# Side-chain changes in a minibinder against a MIP18 family-like protein

The binder covered a surface of loops and adjoining helices on a MIP18 family-like domain-containing protein from Chloroflexota. Leucines and prolines made much of this surface nonpolar, with charged side chains among them.

Target sequence: MSLEATLREQILLRLVQVIDPETGVDVLRMQLVEDLEVDEATGTVSYRFRPSSPLCPLALSLATDIKHAIAGIPGVHQQHITVTNYVRAEDLTQIINQDEA

Starting design, a 94-residue minibinder: SRRRTRRRLERLIRQLESTDDVEEQLRILKRIQRVLSEAAREDPELYRAYRRLLRILYHIKRFMRRNRRNRRVRRLAKHMFIEHLEYFIERYLQ

Structure prediction before any mutation:
């Protein structure tokens, strides 16, 4: 066992703190984050964001909260996020993967 | 009435669609909040549906305020809220 949490473990610990405001349940238990892959050498984190409803009006807010929670971890330098199960999946994917001005 | 509520929301949706200024957007969202609050008091059968929509609106307004400088983010949030509100109208206010 590692004496220190791996980058993946740190990500999971942060994500249990991100709560879906409609359910009061964290985004991991809601299964909104899928296929989490971490390249510790580059600090690159890849995952799928799957809103629980294709019409979720808070999908952008939740995706932003998830991205920010992961970005706050030392050693994370880049995230690649794919949005699925959402009517605006392509738009949200494009927006959430951009650096903000 | 539900018809009156529908017409008021549709007018506000058109106004919201036509603005990119964040302060105008927030003013229109507050007007939508008033319409929904009044409707919730008048319609016990839809009270829970209106209350859920008011909670969503609270989070949309908060998100818009946090992203005052990011017009692209605000446009998507606005668009998704409008689509949700139009769905609500079709489902509950016909």

The binder's third helix lay against target P21, E22 and the stretch from P57 to S61. Its fourth helix ran from target I95 past R88 to L55. All structures and outcomes described here are model predictions that have not been checked by experiment.

## 1. R52Y/F63L

R52Y/F63L was disfavored by the calculation relative to the starting design. In the binder's third helix, R52 had formed a salt bridge with target E22, while F63 rested on target L60 and S61. The variant could not be placed reliably on the target. Losing the positive charge, the aromatic ring or both may have been responsible.

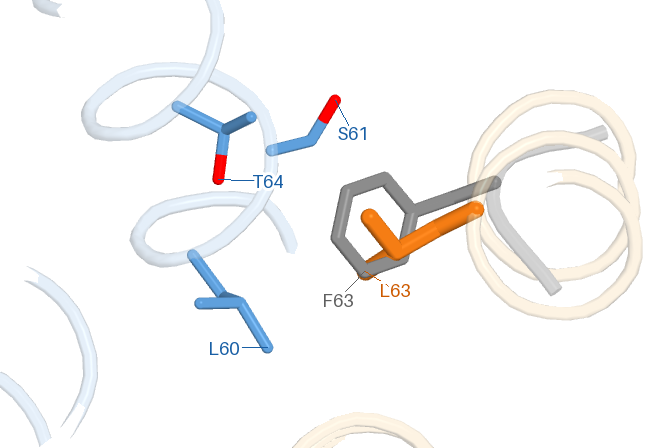
F63L beside target L60, S61 and T64, with the old side chain in gray, the new one in orange and target residues in blue. Each close-up shows one of several predicted models, with close polar atoms joined by dashes; the text goes by what most predictions agree on, which may be fewer bonds.

## 2. V73T/A77Y

V73T/A77Y was expected to hurt greatly. Both original residues, in the fourth helix, had grazed target L60, and V73 also grazed target I95. No dependable binding arrangement emerged. Threonine may have been too polar for these nonpolar neighbors, or tyrosine too bulky for the space.

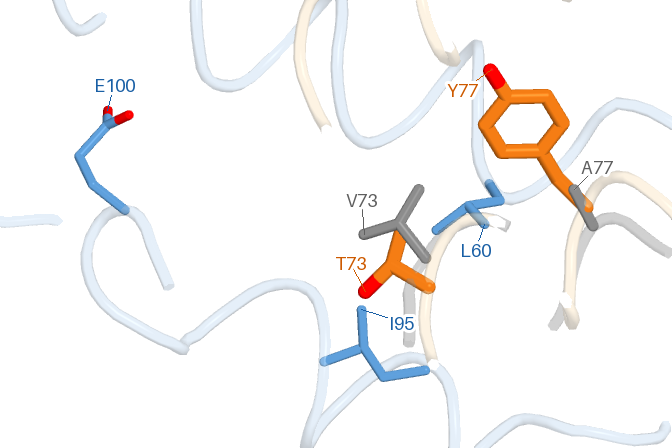
V73T and A77Y with target L60, I95 and E100.

## 3. R52W/N70S

The calculation strongly disfavored R52W/N70S, and the variant's position on the target was uncertain. Binder N70, in a loop, had made no lasting contact at this stage, whereas R52 had paired with target E22. Replacing that charge with a large neutral ring was the likelier cause, although it was not tested alone.

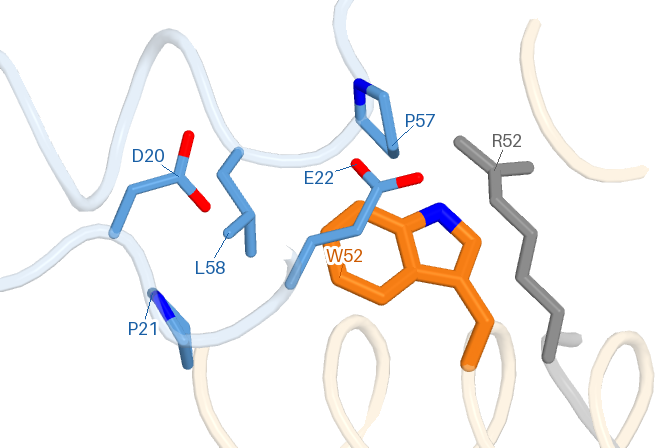
R52W with target D20, P21, E22, P57 and L58.

## 4. I60L/E83W

With I60L/E83W, the modelled interface deteriorated. Binder I60, in the third helix, had rested against target L58, and binder E83, in the fourth, had formed a salt bridge with target R88. The new contacts could not be assigned with confidence. Leucine only rearranged a nonpolar side chain, so removing the acid seemed the more disruptive change.

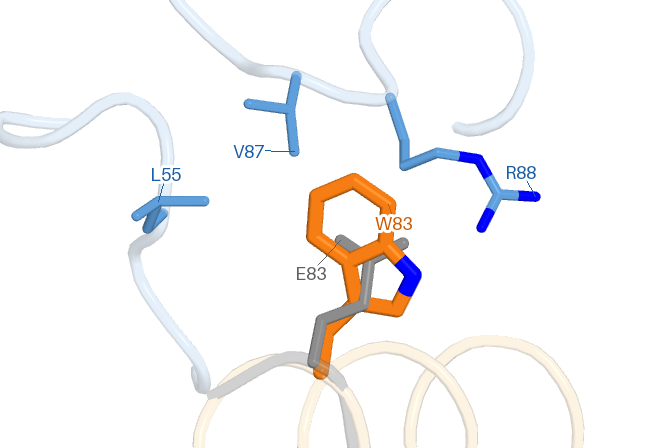
E83W with target L55, V87 and R88.

## 5. H79L/E83D

H79L/E83D was strongly favored by the calculation and became the working design. In the fourth helix, H79 had only brushed target R88, whereas L79 packed against it. The shorter D83 preserved the salt bridge to the same arginine, and binder M80 gained contact with target A59.

Arginine offers both a nonpolar stem and a charged tip, so a leucine and an acid plausibly made complementary partners for it. Their separate contributions were not resolved.

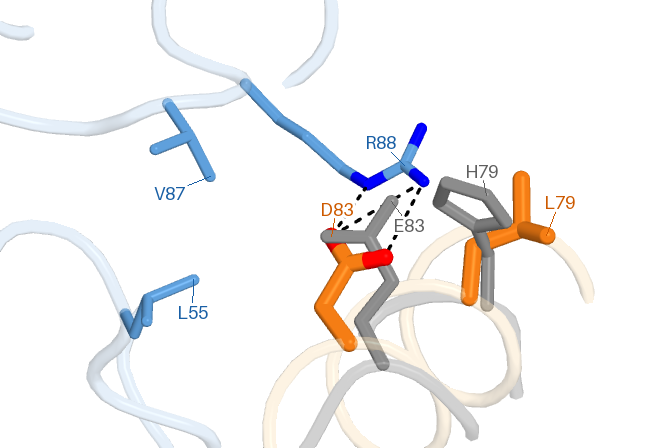
H79L and E83D with target L55, V87 and R88.

## 6. L76M

L76M alone caused the modelled interface to deteriorate sharply. Binder L76, in the fourth helix, had nestled among target L60, D91, L92 and I95. Methionine lost the contact with L92 while keeping the rest. Since both side chains are nonpolar, the site appeared to depend on shape, with branched leucine fitting better than the slender, flexible methionine.

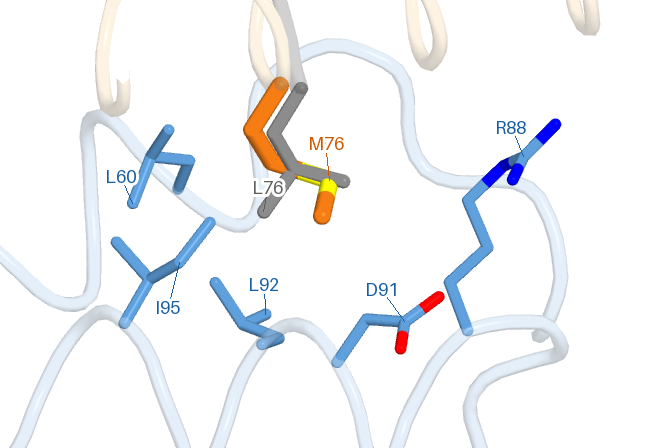
L76M with target L60, R88, D91, L92 and I95.

## 7. F63W/L79A

F63W/L79A was expected to hurt substantially. Binder F63 had lain on target L60 and S61, and L79 on target R88, but the variant had no reliable placement. Tryptophan may have crowded the first site, while alanine was probably too short to cover the arginine.

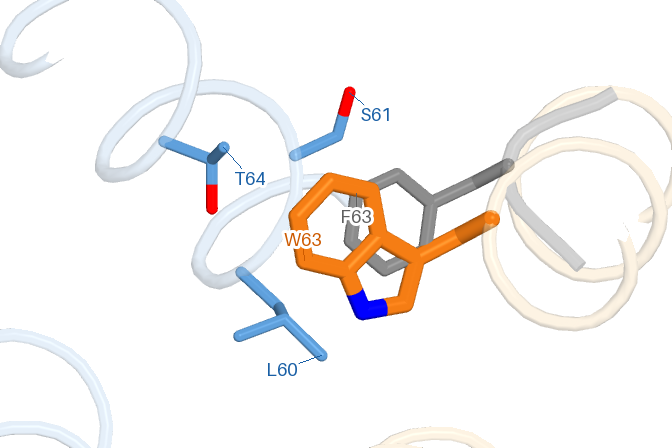
F63W with target L60, S61 and T64.

## 8. R52Y/F63Y

R52Y/F63Y was heavily disfavored by the calculation. Binder Y52 packed against target E22 and hydrogen-bonded to it in place of the salt bridge. Binder Y63 stayed on target L60 and S61 and added packing and a hydrogen bond with target T64. These additions did not translate into a gain, possibly because a neutral hydroxyl could not replace the charge attraction to E22.

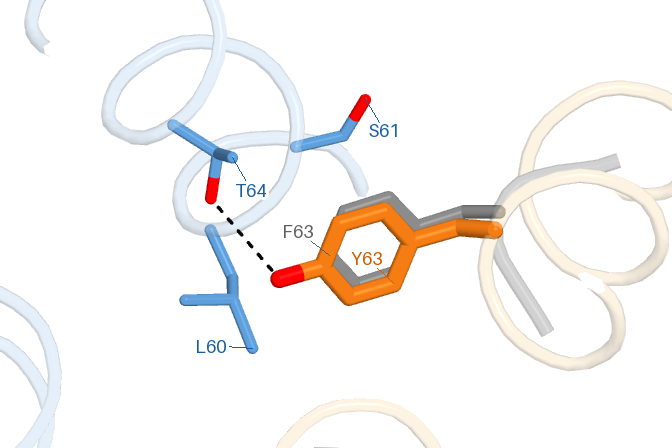
F63Y with target L60, S61 and T64.

## 9. I60W/D83L

The modelled interface deteriorated markedly with I60W/D83L. Despite its size, binder W60 only skimmed target P57 and L58, where isoleucine had packed on L58. Binder L83 gave up the salt bridge to target R88 and found no stable partner.

Neighboring contacts also shifted. Binder M80 moved from target A59 and L60 to L55 and V87, binder L76 reached target R88, and binder R72 left target I95. This suggested that the fourth helix had settled differently.

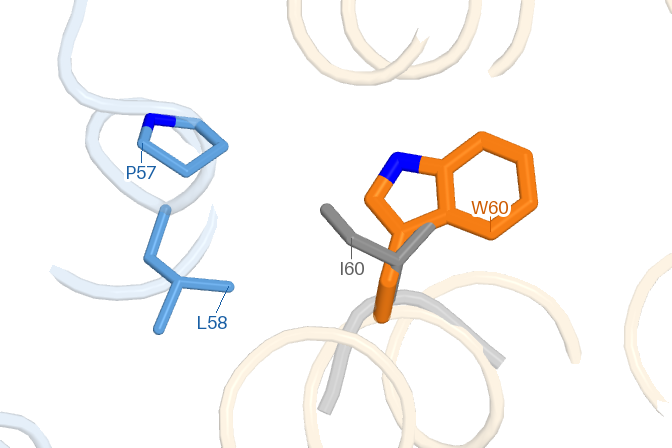
I60W with target P57 and L58.

## 10. D83I/H84Y

D83I/H84Y was also expected to hurt considerably. Binder I83 made only glancing contact with target L55 in place of the bridge to target R88, while Y84 rested on target P57 as histidine had. Binder M80 again traded target A59 and L60 for L55 and V87. The same shift in both variants suggested that the acid at position 83 helped hold the helix in place.

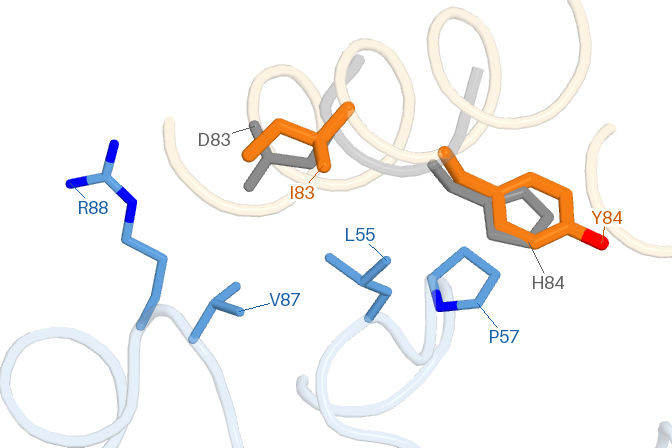
D83I and H84Y with target L55, P57, V87 and R88.

## 11. K30R/M80I

K30R/M80I improved the modelled interface, and both changes entered the working design. Binder position 30, in the second helix, made no persistent target contact as either lysine or arginine. In the fourth helix, M80 had touched target A59, L60 and Y86, whereas I80 lay against P57 and Y86. A compact, less flexible side chain may have suited the proline ring, making M80I the likelier contributor, though it was not isolated.

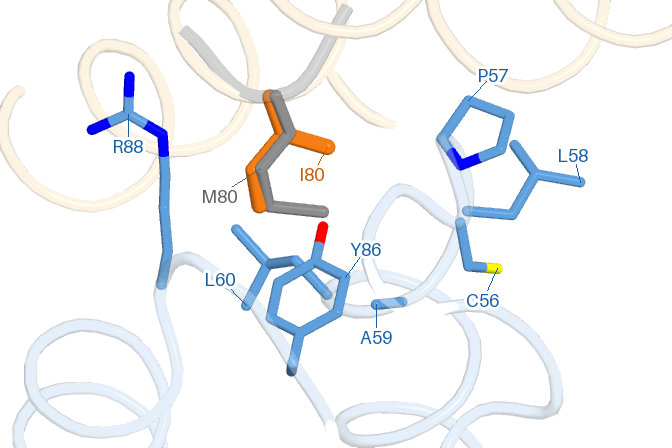
M80I with target P57, A59, L60 and Y86 among the surrounding residues.

## 12. F63Y/L79I

The calculation disfavored F63Y/L79I. Binder F63 by now reached target T64 as well as L60 and S61, and tyrosine kept this packing while adding a hydrogen bond to T64. Binder I79 lay against target R88, as leucine had. The contacts did not explain the loss. Partly burying a hydroxyl, or branching closer to the helix backbone, could each have carried a cost.

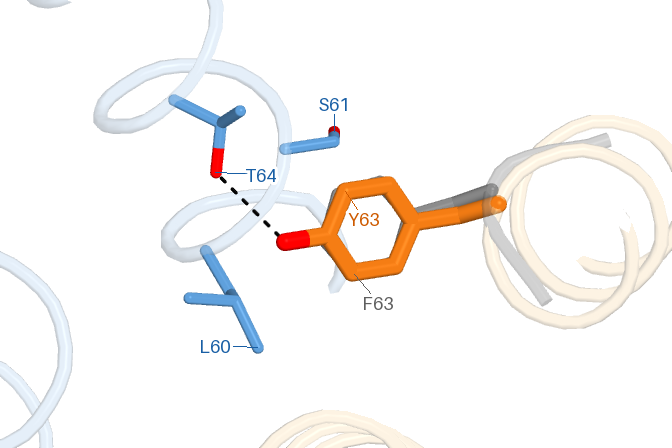
F63Y with target L60, S61 and T64.

## 13. A77Q

The single change A77Q was expected to help and was carried forward. Alanine had scarcely reached target L60, but glutamine hydrogen-bonded to the backbone of target P57. Binder H84 also gained a hydrogen bond to the backbone of target L55, although binder I60 lost its packing on target L58.

Loops often leave backbone carbonyls available for bonding. Glutamine's flexible arm and amide tip probably reached one in a way that neither alanine nor the rigid tyrosine tried earlier could.

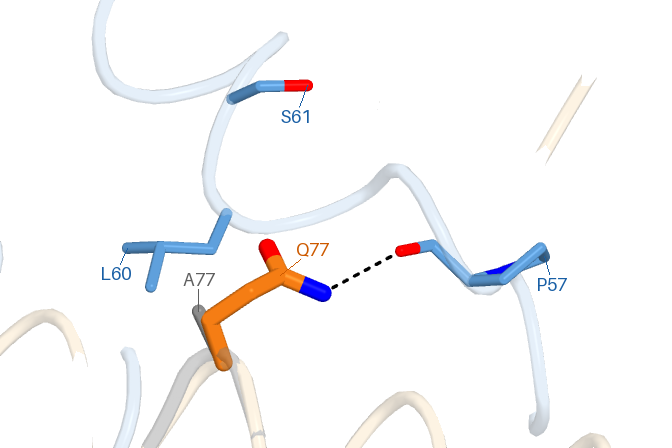
A77Q with target P57, L60 and S61.

## 14. R66Q/L76N

R66Q/L76N was expected to hurt severely, and no trustworthy complex was obtained. Binder R66, in the third helix, had been only marginally in touch with target D65, whereas L76 had filled the site formed by target L60, D91, L92 and I95. A polar amide probably suited this largely nonpolar site poorly, consistent with its sensitivity even to methionine.

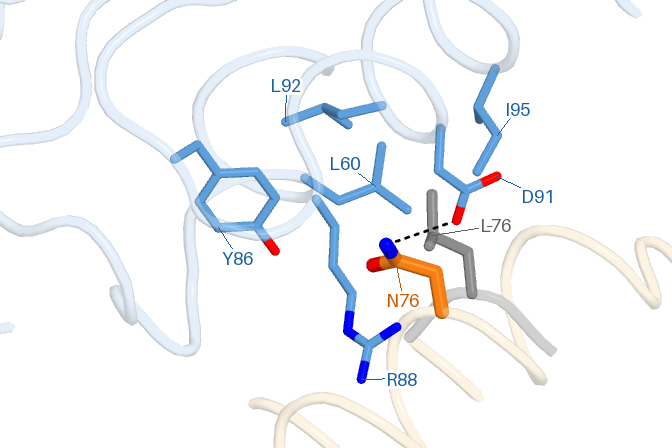
L76N with target L60, Y86, R88, D91, L92 and I95.

## 15. F63L/I80S

With F63L/I80S, the modelled interface deteriorated greatly. Binder L63 retained target L60 and S61 but fell short of T64. Binder S80 exchanged packing on target P57 for hydrogen bonds to target Y86 and the backbone of C56.

Binder L76 gained contact with target R88, but V73 left target I95 and H84 lost its bond to target L55. The new polar contacts apparently did not compensate for the smaller side chains.

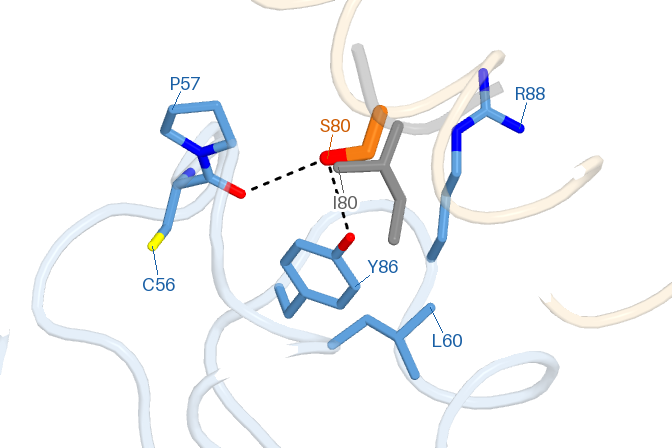
I80S with target C56, P57, L60, Y86 and R88.

## 16. R52Y/Q77V

R52Y/Q77V was strongly disfavored by the calculation. Binder Y52 again replaced the salt bridge to target E22 with packing and a hydrogen bond. Valine could not bond to the backbone of target P57 and only brushed target L60. Binder H84 lost its bond to target L55, while binder I56 and I60 gained packing on target L58. This largely reversed the pattern seen with A77Q, suggesting that the glutamine supported the neighboring histidine's bond.

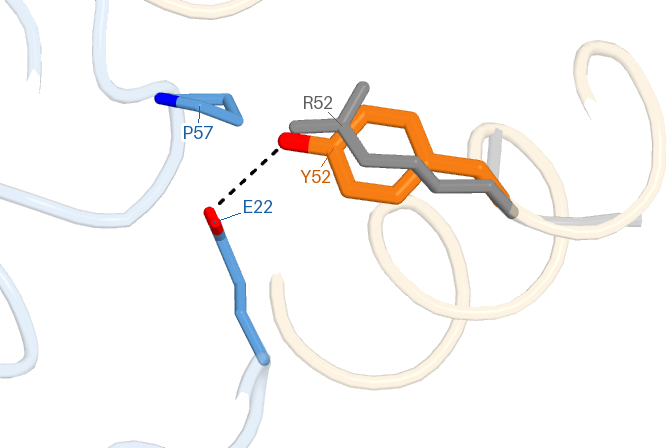
R52Y with target E22 and P57.

## 17. S37R/R48G

S37R/R48G left the modelled interface essentially unchanged, and the working design was kept. Neither binder position 37, in the second helix, nor 48, in the third, made sustained contact with the target before or after. That probably explained why such different side chains were tolerated.

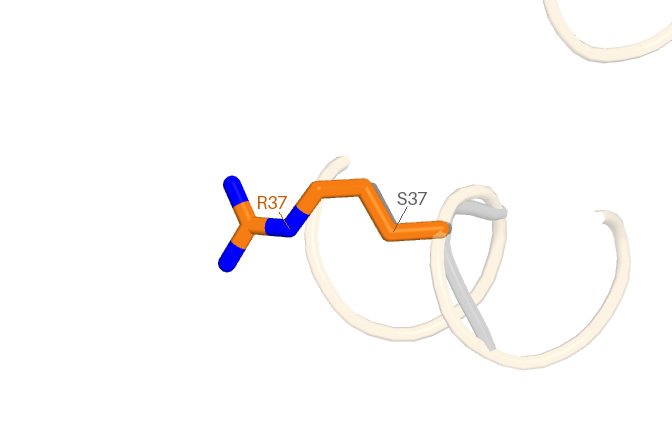
S37R, with no target residue close enough to be drawn.

## 18. I80V/D83N

I80V/D83N was expected to hurt greatly. The smaller V80 still rested on target P57, but binder N83 made no lasting contact in place of the salt bridge to target R88. Binder L79 left that arginine, V73 left target I95, and H84 lost its bond to target L55. New packing of binder I60 on target L58 and L76 on target R88 did not offset this. Because asparagine resembles aspartate in size, the result pointed to the importance of charge, although the valine may have contributed.

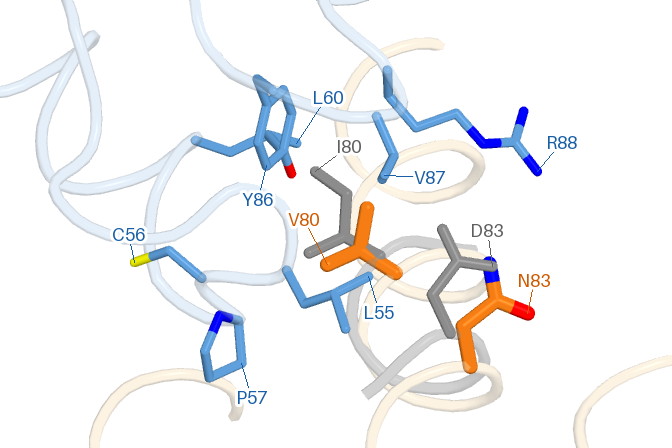
I80V and D83N with target L55, P57, R88 and neighboring residues.

## The final design and what the target favored

The best design was variant 13, which carried K30R/A77Q/H79L/M80I/E83D. The calculation favored it strongly over the starting design and modelled its interface with confidence.

Final sequence: SRRRTRRRLERLIRQLESTDDVEEQLRILRRIQRVLSEAAREDPELYRAYRRLLRILYHIKRFMRRNRRNRRVRRLQKLIFIDHLEYFIERYLQ

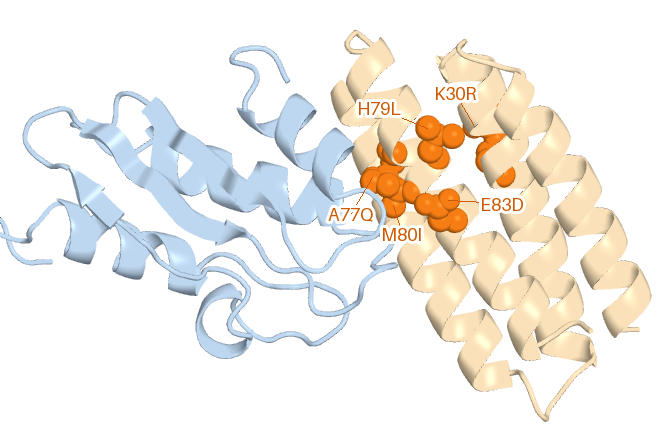
The final complex, with the target in pale blue, the binder in pale orange and side chains that differ from the start as orange spheres.

The predictions favored a closely fitted nonpolar center. Binder L76 suited the site among target L60, D91, L92 and I95, with V73 beside it on I95. Binder I80 lay on target P57, and F63 spanned target L60, S61 and T64. Binder I56, H59 and Y87 extended the coverage over the target's loops, though they were never varied.

Around this center, the predictions favored complementary charges: binder R52 for target E22, and an acid at binder position 83 for target R88, with L79 packed alongside. They also favored a hydrogen-bonding glutamine at position 77 for the backbone of target P57. Binder H84 and N70 made further backbone bonds, to target L55 and A101 respectively.

The changes to avoid, by these predictions, were removing either charge, replacing L76, shrinking I80 and exchanging F63 for leucine, tyrosine or tryptophan. Apart from L76M, that evidence came from paired changes. Added bulk or extra hydrogen bonds did not reliably help, particularly in variants that gave up a salt bridge or well-fitted packing.